# Side-chain changes in a minibinder against a Cyclobacteriaceae DUF4296 protein

A helical tyrosine, with a histidine and several aliphatic side chains nearby, marks the binding site on the target, a DUF4296 domain-containing protein from a Cyclobacteriaceae bacterium. The binder is a 74-residue helical miniprotein. All structures and effects described here are computed predictions, and none has been checked by experiment.

Target: MACGQSNKHGKIMTHEQMVNYLIQLHIAEAQVQNLRLKKDSSMIVFDIYEKYLLEKNELSDTLFVNSYNYYLKNPIELETIYEAVVDSISVRKSKEDVLK

Starting binder: QLKFYEYVKKELKNSPILESEFERVKEVFEELLKEIKDPEEKKKLIEQYESLFEAMEKLEKEYIELLKEILENQ

A model of the two together, with the target as the first chain:
Amino acid sequence: MACGQSNKHGKIMTHEQMVNYLIQLHIAEAQVQNLRLKKDSSMIVFDIYEKYLLEKNELSDTLFVNSYNYYLKNPIELETIYEAVVDSISVRKSKEDVLK
Amino acid sequence: QLKFYEYVKKELKNSPILESEFERVKEVFEELLKEIKDPEEKKKLIEQYESLFEAMEKLEKEYIELLKEILENQ
């Protein structure tokens, strides 16, 4: 039974999809925190932004939750994903320095 | 190991998303530990999740630096 070869979406997001989405999600959280809103207002704004990020990346909440749950039980793979997220955020800072 | 959890939880107060992610990882780790009886398998599981928690701590540090950068550019 050949499954998971769908290019549109699979049963589980790939490492690249996880990394890309998590980068956007954590940057979005930082941007919302910078608005310095009340806690309740920040949660509402972030929920709206999260929905936008899912739609923009052609992801569903169900696909992300299922994928994250899979990686939770596969810590070596999840560690690789988080290391790539860290590296990407660090490169963003270095890229700014290079733009002289 | 328990000291590591408490340290990480304190440092993640500024990122509700990362705090939630740590809680989910912690829950899964603890569930798996209950099921494993072989001491060598337990040791490997602990090492794997400790490494994962370290990567997540690095992300929290980069998140804090990102927040500072955004504020400075305002």

The tyrosine is target Y82 and the histidine is target H26. Binder helix 2 runs past target H26, E29 and L72, while helix 3 follows the target from P75 to S90 and continues to A30 and N34. Every mutation is in the binder, and each mutant is compared with the baseline, the best design up to that point.

## L52K and L66V

Applied to the baseline, L52K with L66V is predicted to disfavor binding strongly. In helix 3, binder L52 lies against target P75, L78, E79 and Y82, and binder L66 against target I27 and A30. The mutant cannot be placed reliably, so its contacts are unknown. Lysine brings charge to a largely nonpolar patch and valine shortens the reach at 66; either could be responsible.

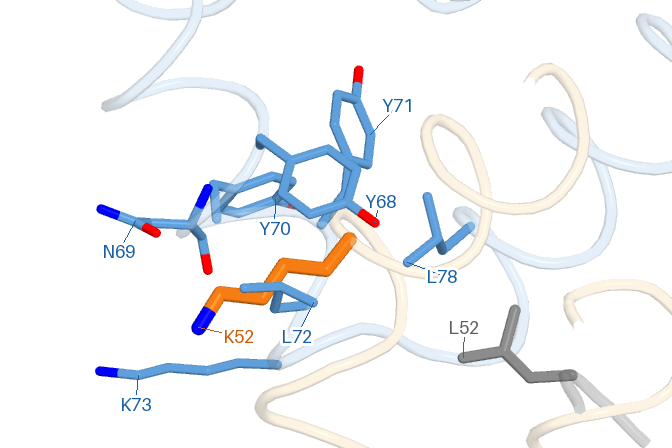
L52K, overlaid on the earlier pose, with the old side chain gray, the new one orange and target residues including Y68, L72 and L78 blue. These views use one predicted model apiece and draw its polar contacts as dashes; the text follows the consensus of the predictions, so the two can differ.

## Y49H

The Y49H mutant's predicted affinity is far lower than the baseline's. Binder Y49, in helix 3, hydrogen-bonds to the backbone of target L72 and rests on target P75. With histidine, no dependable binding arrangement emerges. The shorter ring probably cannot span the distance that the tyrosine hydroxyl bridges.

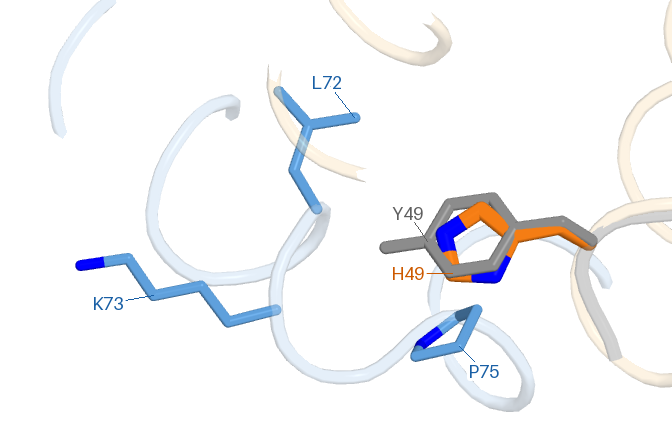
Y49H with target L72, K73 and P75.

## P16Y

With P16Y, the modelled hold on the target is neither appreciably tighter nor looser. Binder P16, early in helix 2, only grazes target E29 and Q33. Tyrosine packs against E29 and bonds to it through the binder backbone. Elsewhere, binder Y63 gains a hydrogen bond to target Q33, while binder E21 loses one to target H26. These changes may offset each other, and proline is retained.

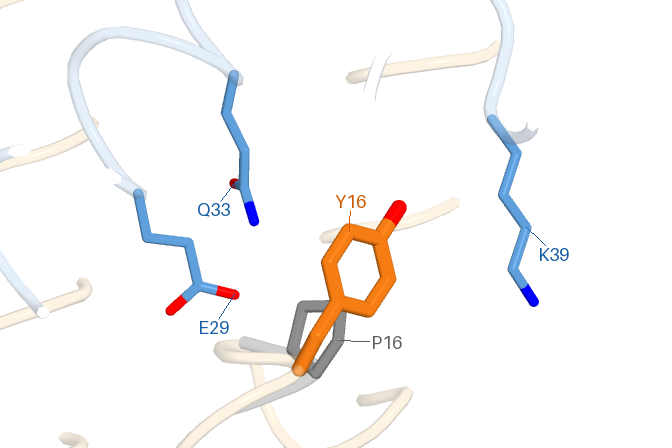
P16Y with target E29, Q33 and K39.

## R24K and L52D

If R24K and L52D were made, binding would be expected to suffer severely. Binder R24, in helix 2, lies along target Y68 and L72 and hydrogen-bonds to target N69. The mutant has no well-defined position on the target. Lysine keeps the charge but lacks arginine's flat bonding group, and aspartate at 52 would bring a negative charge near target E79. Their effects cannot be separated.

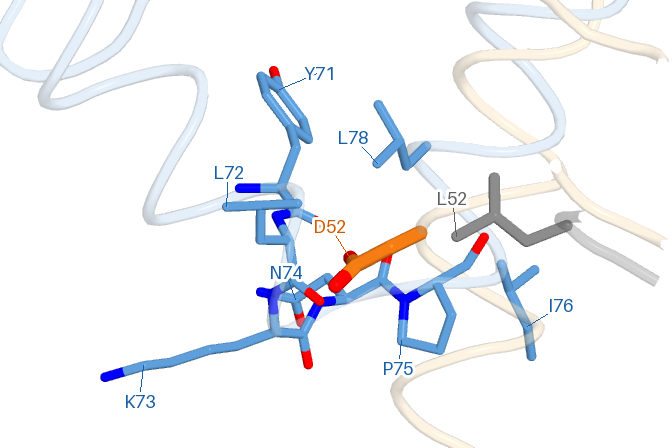
L52D, overlaid on the earlier pose, with target residues including L72, P75 and L78.

## Y49L and I70Y

The Y49L/I70Y mutant is predicted to bind much less strongly than the baseline. Binder I70, late in helix 3, contacts target A30 and N34, and the mutant's placement is too uncertain to show what replaces this. Leucine at 49 cannot make the hydrogen bond to target L72, consistent with the histidine result, although the bulky ring at 70 may also contribute.

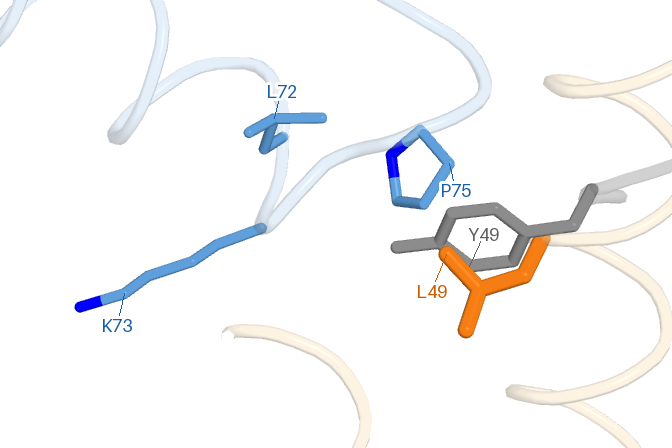
Y49L with target L72, K73 and P75.

## L18F

Under L18F, the computed interaction is heavily disfavored. Leucine and phenylalanine at this helix 2 position both lean on target H26, so the contacts do not explain the loss. The rigid ring may simply fit less well between the chains.

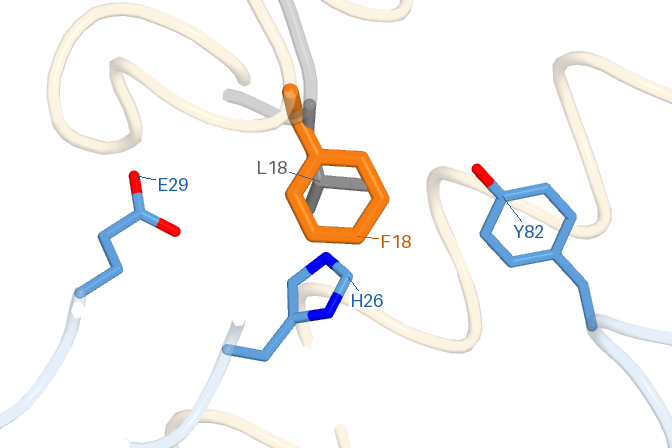
L18F with target H26, E29 and Y82.

## E62D

Introduced into the baseline, E62D weakens predicted binding by a large margin. Binder E62, in helix 3, hydrogen-bonds to target S90, and aspartate does too, leaving the result unexplained at the interface. One possibility is aspartate's lower tendency to form helices.

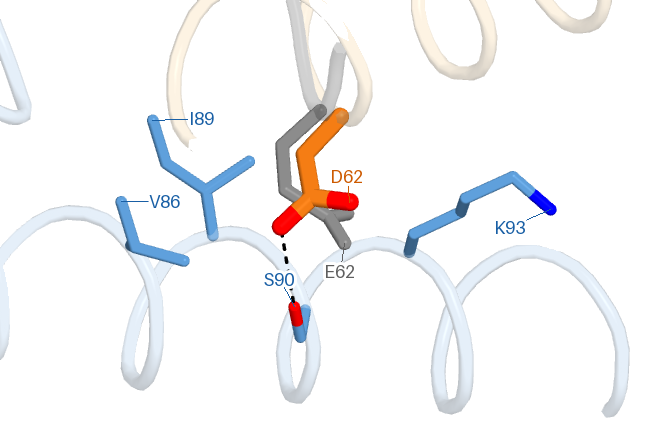
E62D with target V86, I89, S90 and K93.

## L52K and Y63H

For L52K with Y63H, modelled affinity falls far below that of the baseline. Binder Y63, in helix 3, covers target E29 and A30, a surface that histidine would be less able to span. No reliable complex is obtained. This repeats the outcome of the earlier L52K mutant, casting suspicion on the lysine without isolating it.

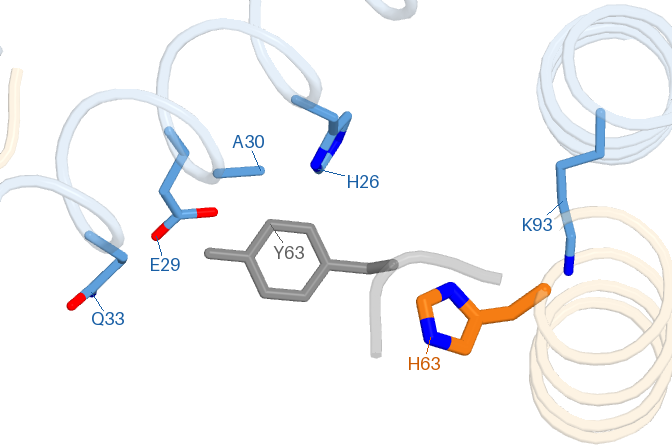
Y63H, overlaid on the earlier pose, with target residues including E29, A30 and Q33.

## I17F

The change I17F loosens the predicted hold on the target. Binder I17, in helix 2, sits among target L25, H26, E29 and F46, with its backbone hydrogen-bonded to E29. Phenylalanine preserves all of this except the contact with F46. The ring is larger but apparently the wrong shape to use the whole patch.

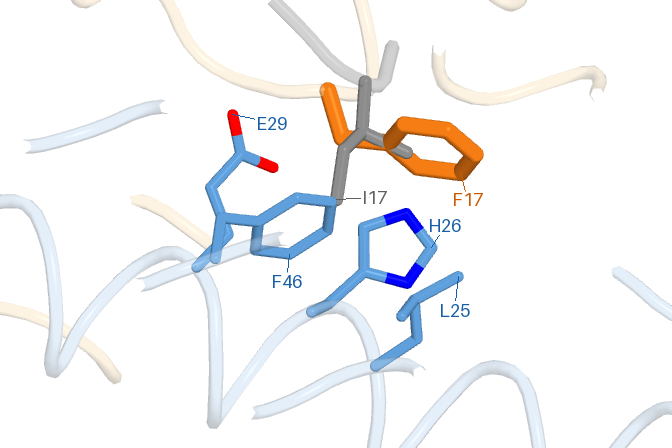
I17F with target L25, H26, E29 and F46.

## L18P and L71E

Were L18P and L71E introduced, predicted binding would be badly compromised. Binder L18 contacts target H26, whereas binder L71, near the end of helix 3, only brushes target N34. The mutant lacks a trustworthy bound arrangement. Proline could distort helix 2 beside H26, but a cost from the new glutamate cannot be excluded.

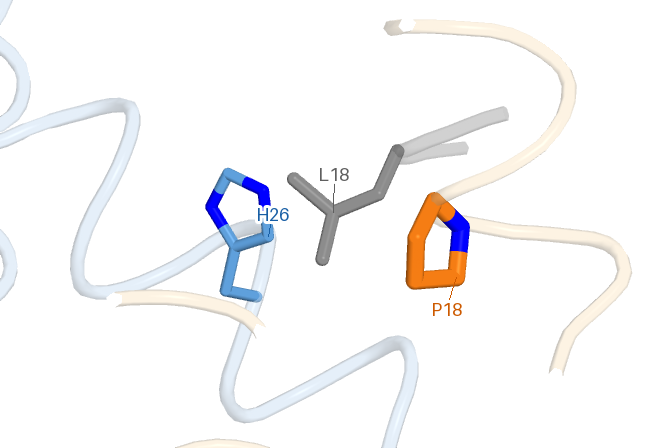
L18P with target H26.

## E21S and L52H

The E21S/L52H mutant appears, in the model, to bind far more weakly than the baseline. Binder E21, in helix 2, hydrogen-bonds to target H26 and Y82 and also packs against Y82. The mutant's position is unresolved. Serine is probably too short to bridge these residues, and histidine puts a polar ring on the other contact with Y82 at position 52, so both mutations are plausible causes.

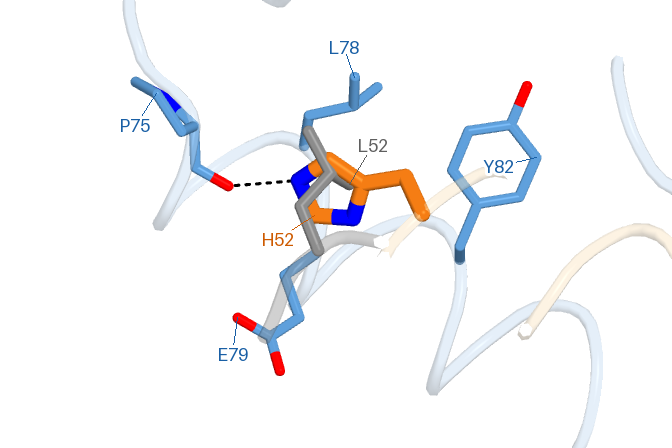
L52H with target P75, L78, E79 and Y82.

## K58Y

With K58Y, interaction with the target is expected to be much less favorable. Lysine and tyrosine at this helix 3 position both touch target V86, while binder E21 stops packing against target Y82. These differences do not clearly account for so large an effect. Losing a positive charge near target E83 may play a part.

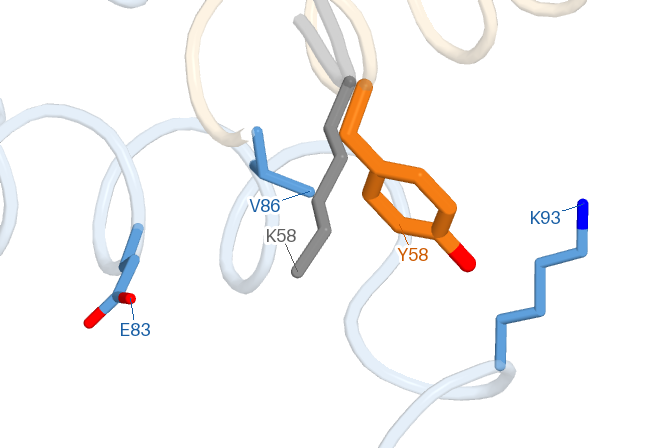
K58Y with target E83, V86 and K93.

## I17Q

Applied to the baseline, I17Q is predicted to favor binding strongly. Glutamine keeps isoleucine's contacts with target L25, H26 and F46, and the backbone hydrogen bond to target E29, but no longer packs on E29. Binder E21 again gives up its packing on target Y82, so that loss alone is unlikely to explain the K58Y result.

No new contact accounts for the gain. A flexible, polar-tipped chain may suit the neighborhood of charged E29 better than isoleucine or phenylalanine while still reaching F46. The I17Q mutant becomes the baseline.

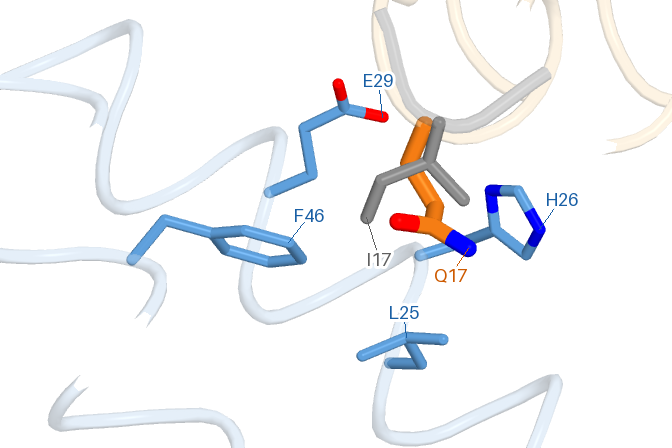
I17Q with target L25, H26, E29 and F46.

## Y63F

The computed affinity of the Y63F mutant is much lower than that of the new baseline. Tyrosine lies on target E29 and A30, whereas phenylalanine moves to target H26, I27 and I89. The hydroxyl seemingly keeps the ring toward the polar side of the site, and a more hydrophobic setting does not compensate for its removal.

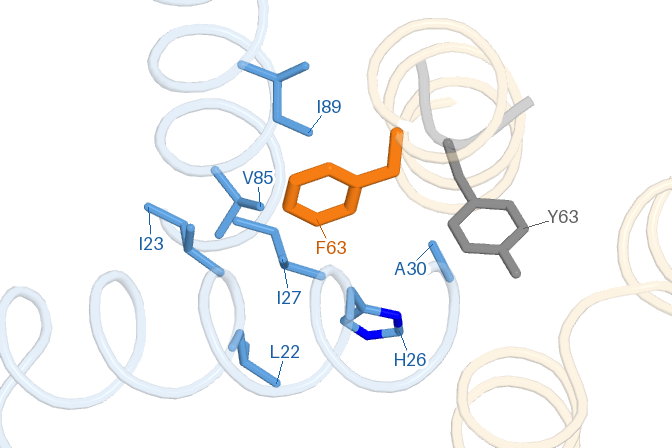
Y63F with target residues including H26, I27, A30 and I89.

## Q48I

Changing Q48 to isoleucine (Q48I) makes the modelled hold far looser. Both side chains, in helix 3, contact target P75 and I76, so the contacts offer no explanation. Nonpolar neighbors evidently do not guarantee a predicted benefit from a nonpolar replacement.

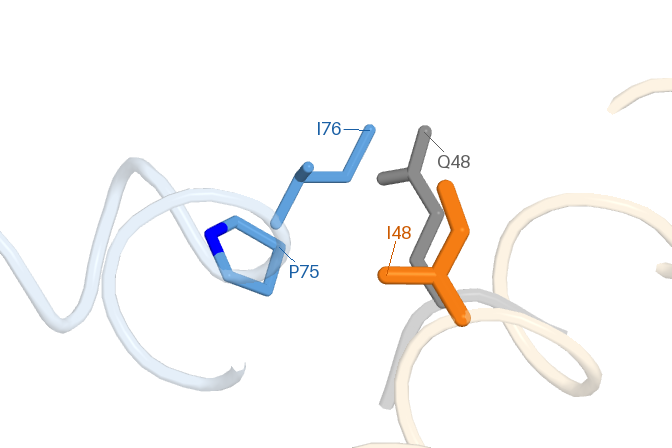
Q48I with target P75 and I76.

## L18I and E21Y

If L18I and E21Y were made, the prediction is that binding would be greatly impaired. In this baseline, binder L18 touches target H26, and binder E21 hydrogen-bonds to target H26 and Y82 while packing on target Y68. The mutant cannot be positioned with confidence. Isoleucine branches closer to the backbone and tyrosine replaces a bridging carboxylate with a bulky ring; either might disturb the fit around H26.

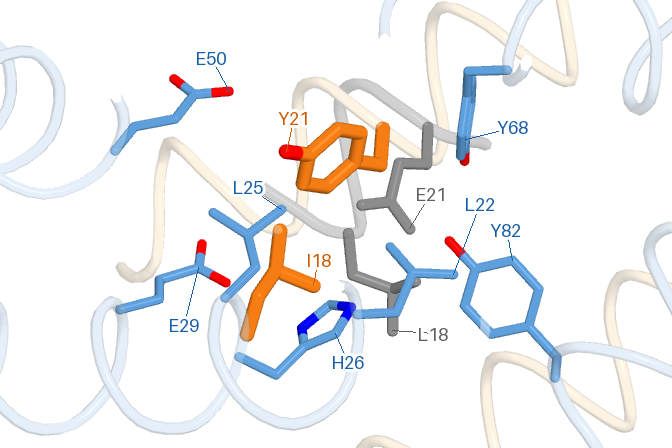
L18I and E21Y with target residues including H26, Y68 and Y82.

## L18A and Q74Y

The L18A/Q74Y mutant is predicted to bind much more weakly than the baseline. Binder Q74, the terminal residue beyond helix 3, packs against and hydrogen-bonds to target N34. The new contacts are unknown because no convincing complex emerges. Alanine would likely leave a gap beside target H26, and tyrosine may not reproduce the amide's bond, so the cause remains shared or uncertain.

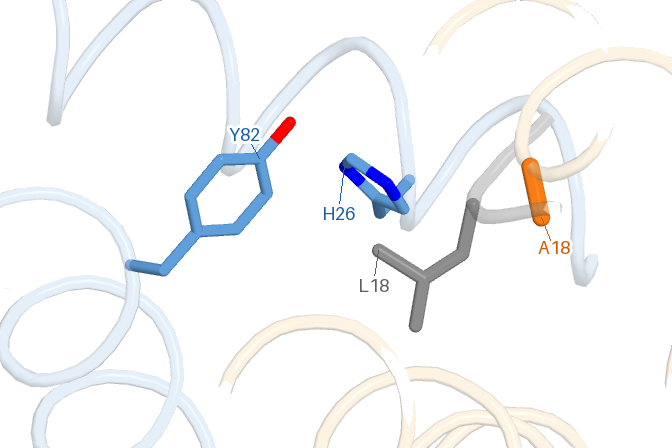
L18A with target H26 and Y82.

## V28I and I70L

Under V28I with I70L, the computed interaction is favored. Position 28, in helix 2, contacts target L72 before and after, and position 70 remains on target A30 and N34. Binder L67 gains a contact with target Q33. An extra carbon at 28 may improve packing, and leucine's helical preference may settle the end of helix 3, but neither mutation is tested alone. Both join I17Q in the baseline.

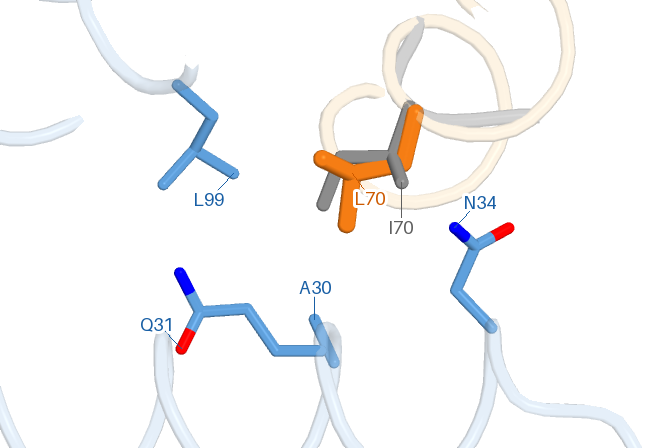
I70L with target A30, Q31, N34 and L99.

## Q17W and R24Y

Added to the baseline, Q17W with R24Y is predicted to disfavor binding sharply. Tryptophan retains target L25 and F46 but loses target H26 and the backbone bond to target E29. Tyrosine at 24 keeps arginine's hydrogen bond to target N69 and contact with target L72, and adds target Y68.

The binder shifts, breaking the bond from its S15 to target E29 and the contacts of its L18 with target H26 and its E21 with target Y68. The two rings may displace helix 2, though their individual roles are unresolved.

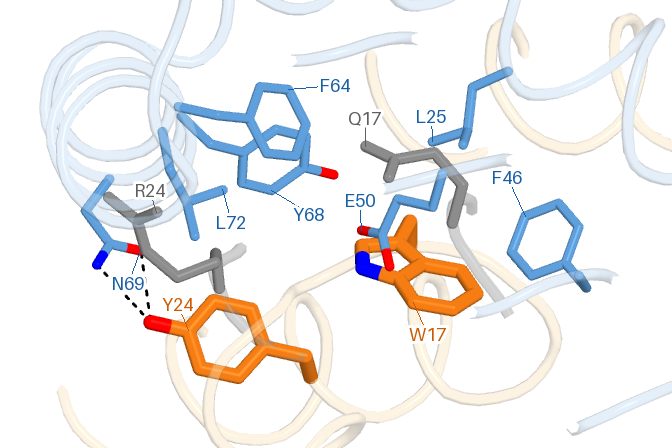
Q17W and R24Y, with the old binder overlaid on the new pose and target residues including L25, F46, Y68, N69 and L72.

## Final design and preferences of the site

The best design carries I17Q, V28I and I70L. Its interface is modelled with confidence, and its predicted binding is far better than that of the starting binder.

Final binder: QLKFYEYVKKELKNSPQLESEFERVKEIFEELLKEIKDPEEKKKLIEQYESLFEAMEKLEKEYIELLKELLENQ

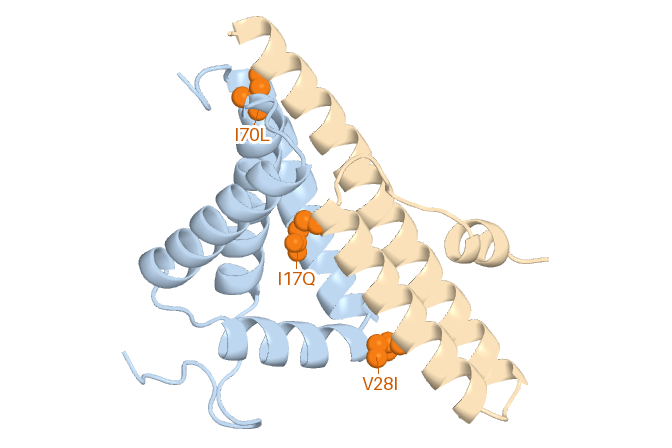
The final complex, with the target pale blue, the binder pale orange and side chains that differ from the start as orange spheres.

Along binder helix 2, the predictions favor glutamine at 17 against target L25, H26 and F46, with the backbone and binder S15 bonding to target E29. They favor leucine at 18 on target H26. Binder E21 bridges target H26 and Y82, and binder R24 bonds to target N69, although both are varied only alongside other mutations.

Along helix 3, they favor tyrosine at 49 for the backbone of target L72, and tyrosine at 63, which in the final model bonds to target Q33 and the backbone of target A30. Binder L52, M56 and L59 provide nonpolar cover for target Y82; every mutant with a polar or charged residue at 52 fares poorly, always with a second mutation present. Long polar side chains are preferred at 48, 58 and 62, and the aliphatic pair of binder I28 and L70 suits target L72, A30 and N34.

The predictions argue against aromatic rings at 17, 18 and 58, isoleucine at 48, shortening glutamate 62, and removing either interface tyrosine. Keeping the same contact partners is not enough, since several such mutations carry large predicted penalties.